# Mutating a minibinder against the bacterial acetyltransferase YpeA

Target, acetyltransferase YpeA: MSWAVRAFERADTESVVALWTEAGLTRPWNDPRLDIERKLRVQPELFLVAEDTSGDVDGAAIVGTVMAGYDGHRGWIYYLASAESHRHRGIARTLVREAERLLEAMGCPKVQLMVREGNDGVLAFYDALDYERFSVTNLGKRLIVDV

Starting binder: SLDADEAAVRLFAALERMLVRLVRRLQAGGPPDEDEVRARVRSILQTMREIIEYNARKRSPAARRLRRLVRATAGDREAAREVLRR

The predicted pose of the binder on its target:
């Protein structure tokens, strides 16, 4: 394979933020660098990247991410991304499967995520990974404003 | 699953390396981000505890390797707990 999964390292920060921006995962009210700093304080071993191993020495080589967490009740998946240049190579599937193994290894019984309404592509991706769909109302409240 | 048993060994080993490094930083005196380093040490210890407890009665070869690793590294967790008490 021309890429490998490993834990996030601080040197990856700019490449990861660039990938998230390209993937449309950033929002004006949420600072991705602050999300990274928060994650580094809480289970950073569950923050995984896919690094390109093709020998491109000119660039930061992060071509995928997943940010997983275990809250003592459920596992959660956030910030799943793969580079457009590496689409359809199984990067996202490999990242999710590794996150699942790590969560199970620590005794997490179930992993969940939220998908924006109408994102059929993401729903199909998780269907293929044996995720079950649930109909719920998702409620949120912002406690800290980043910007 | 057996894949998760292997992942537990890898995860515990990675946490062990992180733990040792962070504890050394705290022992060397006052890193500029000391509160954050302490929070990371607490988080690592908790995750290690969860791995240990969940896998304690498993019988796979990976689970046996994990138990040996846990036993061999107990001193590092004790050192971490000691530093956190200061």
């Amino acid at each position: 394979m021309s890429w490998a999964v490993r834990a996030f390292e601080r040197a990856d920060t700019e490449s990861v933020v660039a990938l998230w921006t390209e993937a449309g995962l950033t929002r004006p009210w949420n600072d991705p660098r602050l999300d990274i700093e928060r994650k580094l304080r809480v289970q950073p071993e569950l923050f995984l990247v896919a690094e390109d191993t093709s020998g491109d020495v000119d660039g930061a080589a992060i071509v995928g991410t997943v940010m997983a967490g275990y809250d003592g009740h459920r596992g959660w998946i956030y910030y799943l991304a793969s580079a457009e240049s590496h689409r359809h190579r199984g990067i996202a599937r490999t990242l999710v499967r590794e996150a699942e193994r790590l969560l199970e290894a620590m005794g997490c019984p179930k992993v969940q995520l939220m998908v924006r309404e109408g994102n059929d592509g993401v729903l199909a991706f998780y269907d293929a990974l044996d995720y079950e769909r649930f109909s719920v109302t998702n409620l949120g409240k912002r406690l800290i404003v980043d910007v | 699953s057996l894949d998760a048993d292997e992942a537990a060994v890898r995860l515990f080993a990675a946490l062990e390396r992180m733990l040792v490094r962070l504890v050394r930083r705290l022992q060397a005196g006052g890193p500029p981000d000391e509160d954050e380093v302490r929070a990371r040490v607490r988080s690592i210890l908790q995750t290690m505890r969860e791995i240990i407890e969940y896998n304690a009665r498993k019988r796979s070869p990976a689970a046996r390797r994990l138990r040996r690793l846990v036993r061999a590294t107990a001193g590092d967790r004790e050192a971490a707990r000691e530093v956190l008490r200061r």

All structures and binding outcomes described here were predicted by computation, and none was measured.

1. What Leu11Tyr and Thr47Tyr produced was far weaker predicted binding than that of the starting design, the first parent. Binder Leu11, on helix 1, had rested against target Glu45 and Leu102, while Thr47, on helix 2, hydrogen-bonded to target Glu45 and touched Met106. The variant could not be placed reliably on the target, perhaps because one or both tyrosines were too bulky.

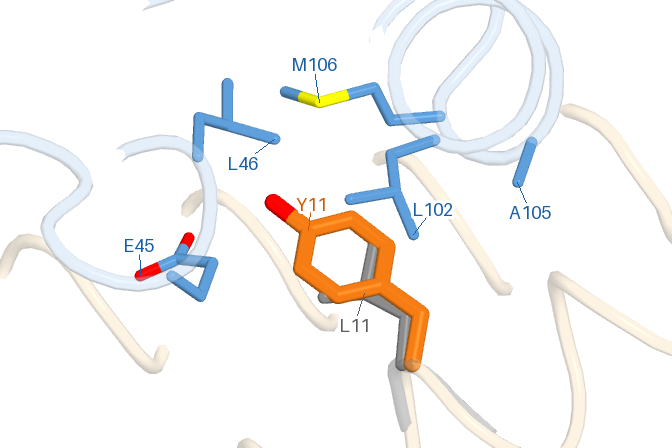
Leu11Tyr near target Glu45, Leu102 and Met106, with the old side chain gray, the new one orange and target residues blue. In every panel, a dashed line is a polar contact in that particular model; a bond that most other predictions lack is treated as absent in the text.

2. Put simply, Ala4Met with Ser43Gly was predicted to make the binder stick far less tightly. In the parent, Ala4 on helix 1 lay against target Glu104, and Ser43 on helix 2 hydrogen-bonded to the backbone of target Gln43. No dependable complex emerged for the variant. Glycine lacks the hydroxyl and tends to loosen helices, and methionine may have been crowded, but the effects were not separated.

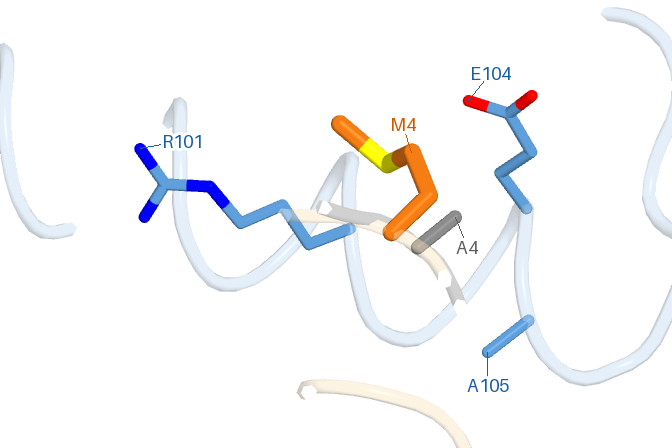
Ala4Met beside target Arg101, Glu104 and Ala105.

3. The variant with Ala8Leu and Glu36Tyr was expected to bind far more weakly than the parent. Binder Ala8, on helix 1, had touched target Ala105, and Glu36, on helix 2, had leaned on target Arg41; the new arrangement was uncertain. Facing alanines usually leave little room, so the leucine was a plausible cause, though unproven.

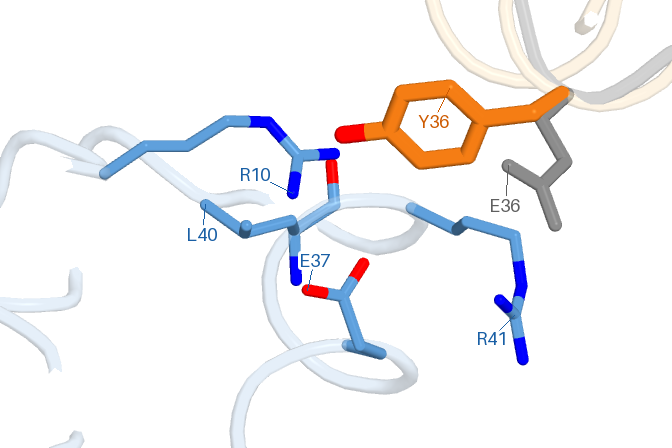
Glu36Tyr among target Arg10, Glu37, Leu40 and Arg41.

4. Glu50Tyr and Tyr54His, both on helix 2, produced tighter predicted binding, and this variant became the parent. Where Glu50 had only grazed target Tyr70 and Met106, Tyr50 settled against both, as suits a ring beside aromatic and sulfur-bearing neighbors. His54 kept the old contact with target Gly107, reached Met106 and hydrogen-bonded to the backbone of Glu104. Either mutation, or both, could have supplied the gain.

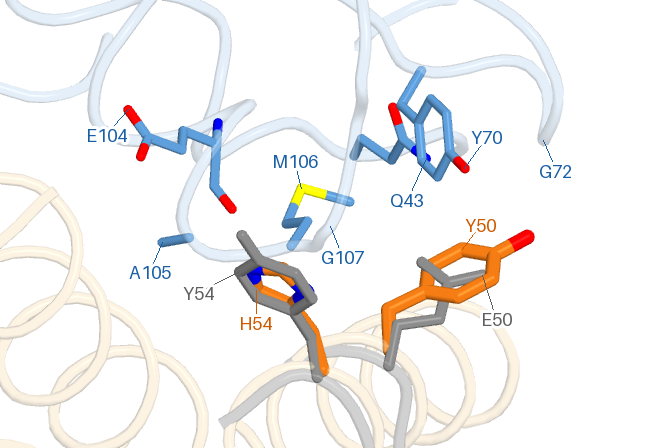
Glu50Tyr and Tyr54His with target Tyr70, Glu104, Met106 and Gly107.

5. Ser1Ala with Leu15Phe made the modelled binder hold on far less tightly. Ser1, in the binder's N-terminal loop, had hydrogen-bonded to target Glu104 through both backbone and side chain, and Leu15 on helix 1 had lain against target Glu45. The variant found no convincing position. The missing hydroxyl or the larger, stiffer ring might have been responsible.

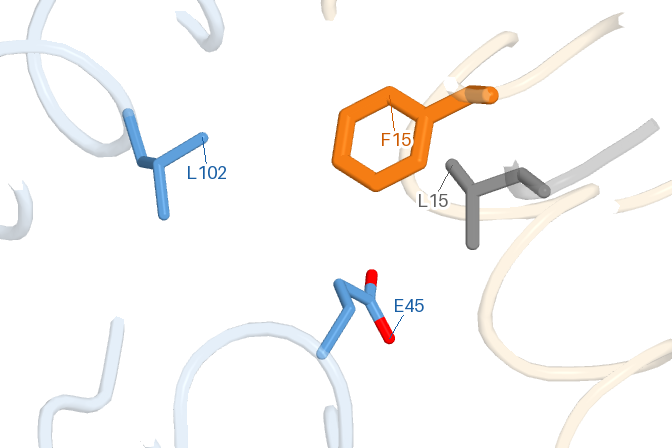
Leu15Phe near target Glu45 and Leu102.

6. The Arg40Leu and Ser43Thr variant was predicted to show far weaker binding than the parent. Binder Arg40, on helix 2, only brushed target Leu40 and Pro44 in this parent, while Ser43 still bonded to the backbone of target Gln43. With no trustworthy structure for the variant, the cause stayed open. Leucine removed a positive charge, and threonine's branch could have displaced the hydroxyl.

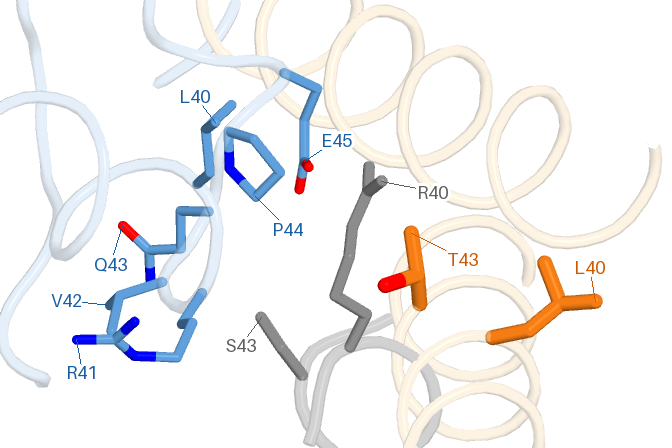
Arg40Leu and Ser43Thr along the target stretch from Leu40 to Glu45.

7. What His54Trp produced was essentially unaltered predicted binding, so His54 stayed. Tryptophan reproduced the hydrogen bond to the backbone of target Glu104 and the contacts with Met106 and Gly107. Both side chains offer a ring NH, which may explain their equivalence; the extra bulk apparently added nothing.

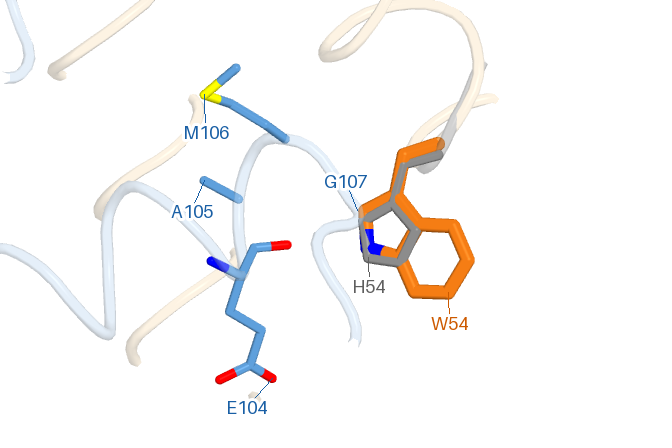
His54Trp beside target Glu104, Met106 and Gly107.

8. Ala14Gln with Glu36Phe made the binder stick more tightly in the prediction, and both were carried forward. On helix 1, Ala14 had lacked a consistent partner, whereas Gln14 reached target Glu45. Binder Glu36 had formed a salt bridge with target Arg10 but also sat near the like charge of target Glu37. Phe36 instead lay against target Arg10, Leu40 and Arg41. Trading mixed electrostatics for nonpolar packing may have helped, although Gln14 could equally have contributed.

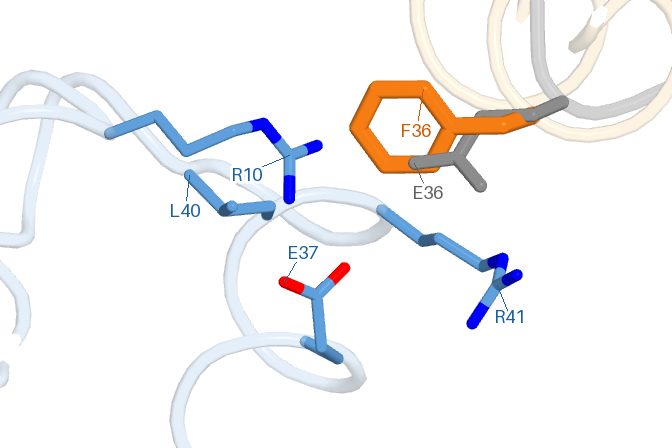
Glu36Phe among target Arg10, Glu37, Leu40 and Arg41.

9. The Leu15Tyr variant was expected to bind far more weakly than its parent. Leucine had rested on target Glu45, and with tyrosine the binder had no well-defined placement. This single mutation, consistent with the earlier phenylalanine variant, suggested that position 15 accommodated aromatic rings poorly.

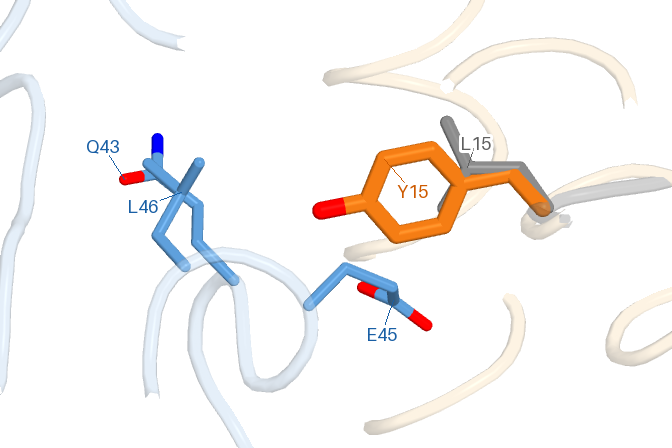
Leu15Tyr near target Gln43, Glu45 and Leu46.

10. Ala4Glu and Arg40Leu together produced weaker predicted binding. Binder Glu4 still touched target Glu104, but now set one negative charge beside another. The new leucine kept arginine's contact with target Pro44 while losing the salt bridge to Glu45 present in this parent. Elsewhere, binder Ser1 lost a hydrogen bond to target Glu104, Asp3 its contact with target Arg101, and binder Arg10 its salt bridge to target Glu98. Poorer charge matching at either mutated site was a reasonable explanation.

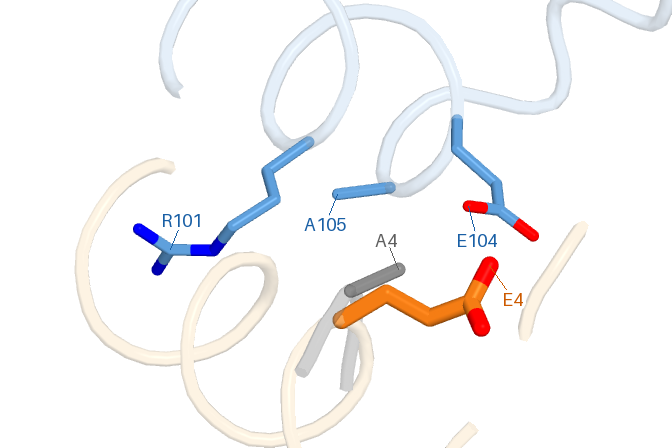
Ala4Glu beside target Arg101, Glu104 and Ala105.

11. Put simply, Thr47Ser left the modelled binder sticking about as well as before, and threonine was retained. In this parent Thr47 touched target Met106, whereas Ser47 hydrogen-bonded to target Glu45. The polar contact may have compensated for the missing methyl group.

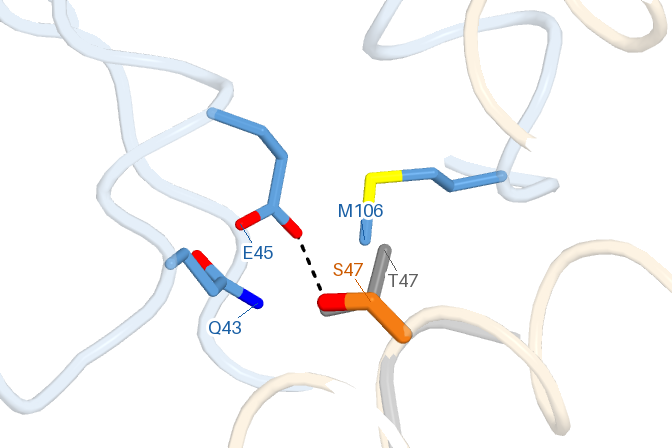
Thr47Ser with target Gln43, Glu45 and Met106.

12. The Ala39Asp and Thr47His variant was computed to bind far more weakly than the parent. On helix 2, Ala39 had contacted target Arg41 and Thr47 target Met106, but the variant's contacts could not be trusted. Histidine, like tyrosine earlier, may have been too large for position 47. Aspartate, a poor helix former, could also have hurt despite the nearby arginine.

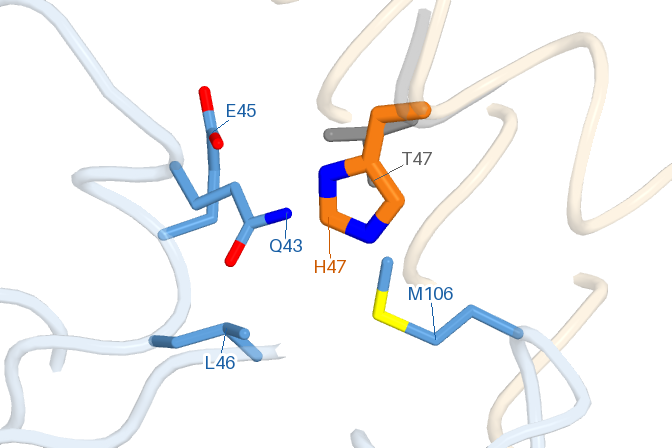
Thr47His with target Gln43, Glu45, Leu46 and Met106.

13. What Met18Asn produced was far tighter predicted binding, making this variant the new parent. Met18, on helix 1, had made no lasting contact with the target, whereas Asn18 hydrogen-bonded to target Glu45. As the only mutation, it accounted for the gain, probably because its amide could donate to a carboxylate as methionine's side chain could not.

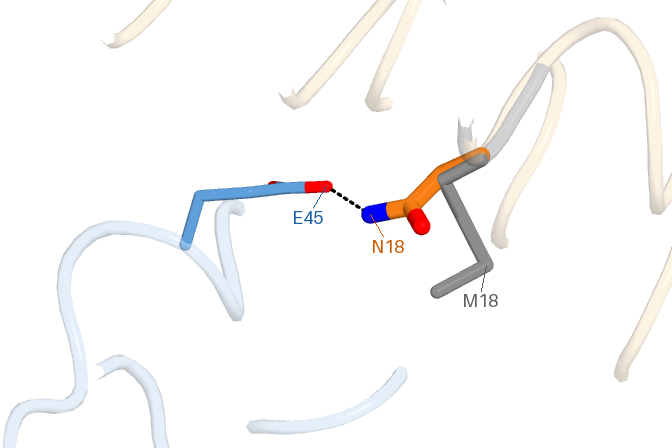
Met18Asn and target Glu45.

14. Ala7Gln with Ile51Trp was predicted to loosen the binder's hold greatly. Ala7 on helix 1 had sat against target Arg101, and Ile51 on helix 2 against target Met106. The variant settled into no reliable binding mode. Both mutations enlarged side chains already touching the target, so crowding at either seemed plausible.

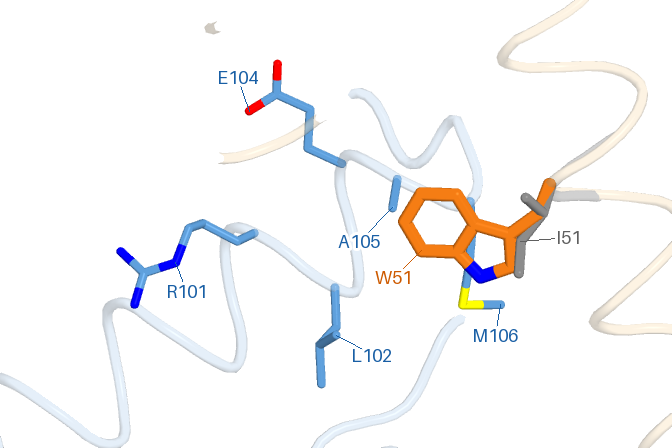
Ile51Trp near target Leu102, Ala105 and Met106.

15. The Ala7Val variant was expected to show weaker binding than the parent. Valine kept the contact with target Arg101 and added Leu102 and Ala105. However, binder Asp3 came away from target Arg101, and binder Leu11 from target Met106. The branched side chain may have wedged helix 1 outward, costing more than was gained by also separating the like charges of binder Arg10 and target Arg101.

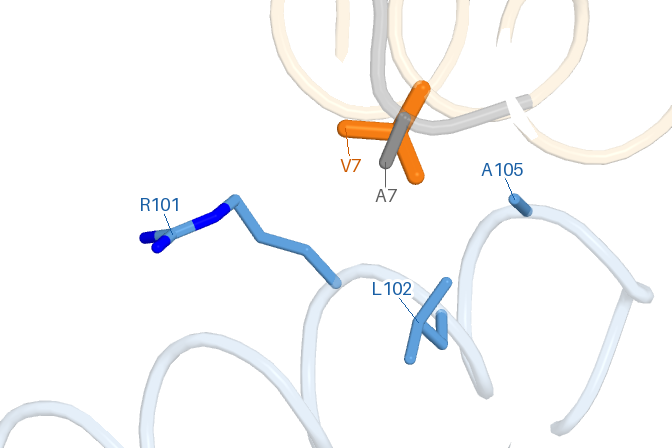
Ala7Val beside target Arg101, Leu102 and Ala105.

16. Asp3Tyr and Arg40Ile produced far weaker predicted binding, and the parent stood. Asp3 on helix 1 had leaned on target Arg101, while binder Arg40 hydrogen-bonded to the backbone of target Leu40, touched Pro44 and formed a salt bridge with Glu45. The variant's position was unresolved. Isoleucine could not supply those polar interactions, a likely cost, though the tyrosine's share was unknown.

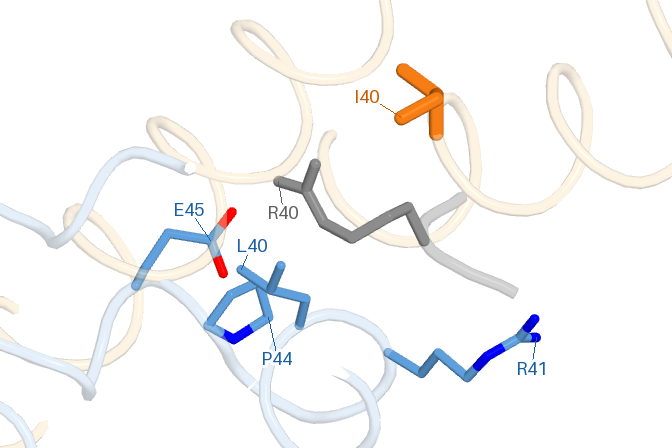
Arg40Ile with target Leu40, Arg41, Pro44 and Glu45.

The best design was variant 13, carrying Ala14Gln, Met18Asn, Glu36Phe, Glu50Tyr and Tyr54His. Its interface was modelled with confidence, and its predicted binding was far stronger than the starting design's.

Final binder: SLDADEAAVRLFAQLERNLVRLVRRLQAGGPPDEDFVRARVRSILQTMRYIIEHNARKRSPAARRLRRLVRATAGDREAAREVLRR

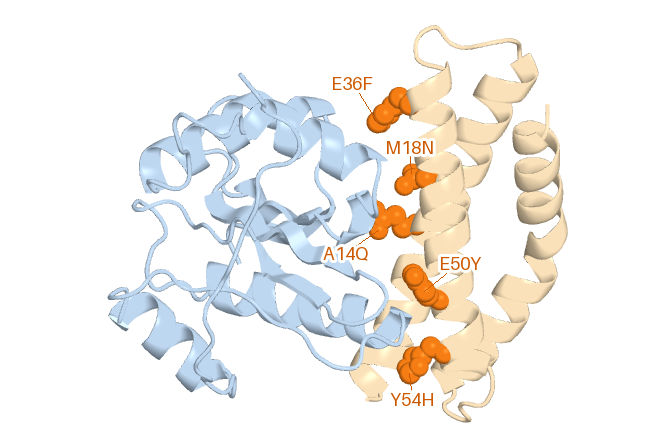
The whole final complex, with the target pale blue, the binder pale orange and the mutated side chains as orange spheres.

The predictions favored a binder that surrounded target Glu45, with a hydrogen-bonding amide at position 18, arginine at 40, and Leu11, Gln14 and Leu15 alongside. Asn18 was the clearest individual gain. Around target Met106, they favored nonpolar packing from binder Leu11, Tyr50 and Ile51, a small hydroxyl-bearing residue at 47, and histidine or tryptophan at 54 to bond to the backbone of target Glu104. Binder Phe36 covered target Leu40 and Arg41, though it, like Gln14, Tyr50 and His54, arrived in a paired mutation. The best model also kept polar links from binder Ser1, Arg10, Ser43 and Asn55 to target Glu104, Glu98 and the backbones of Gln43 and Ala105, respectively.

The predictions argued most directly against enlarging binder Ala7 or putting an aromatic ring at 15. Less certainly, because these mutations came in pairs, they disfavored extra bulk at 3, 4, 8, 11, 47 and 51, an acid at 4 or 39, and replacement of Ser1, Arg40 or Ser43.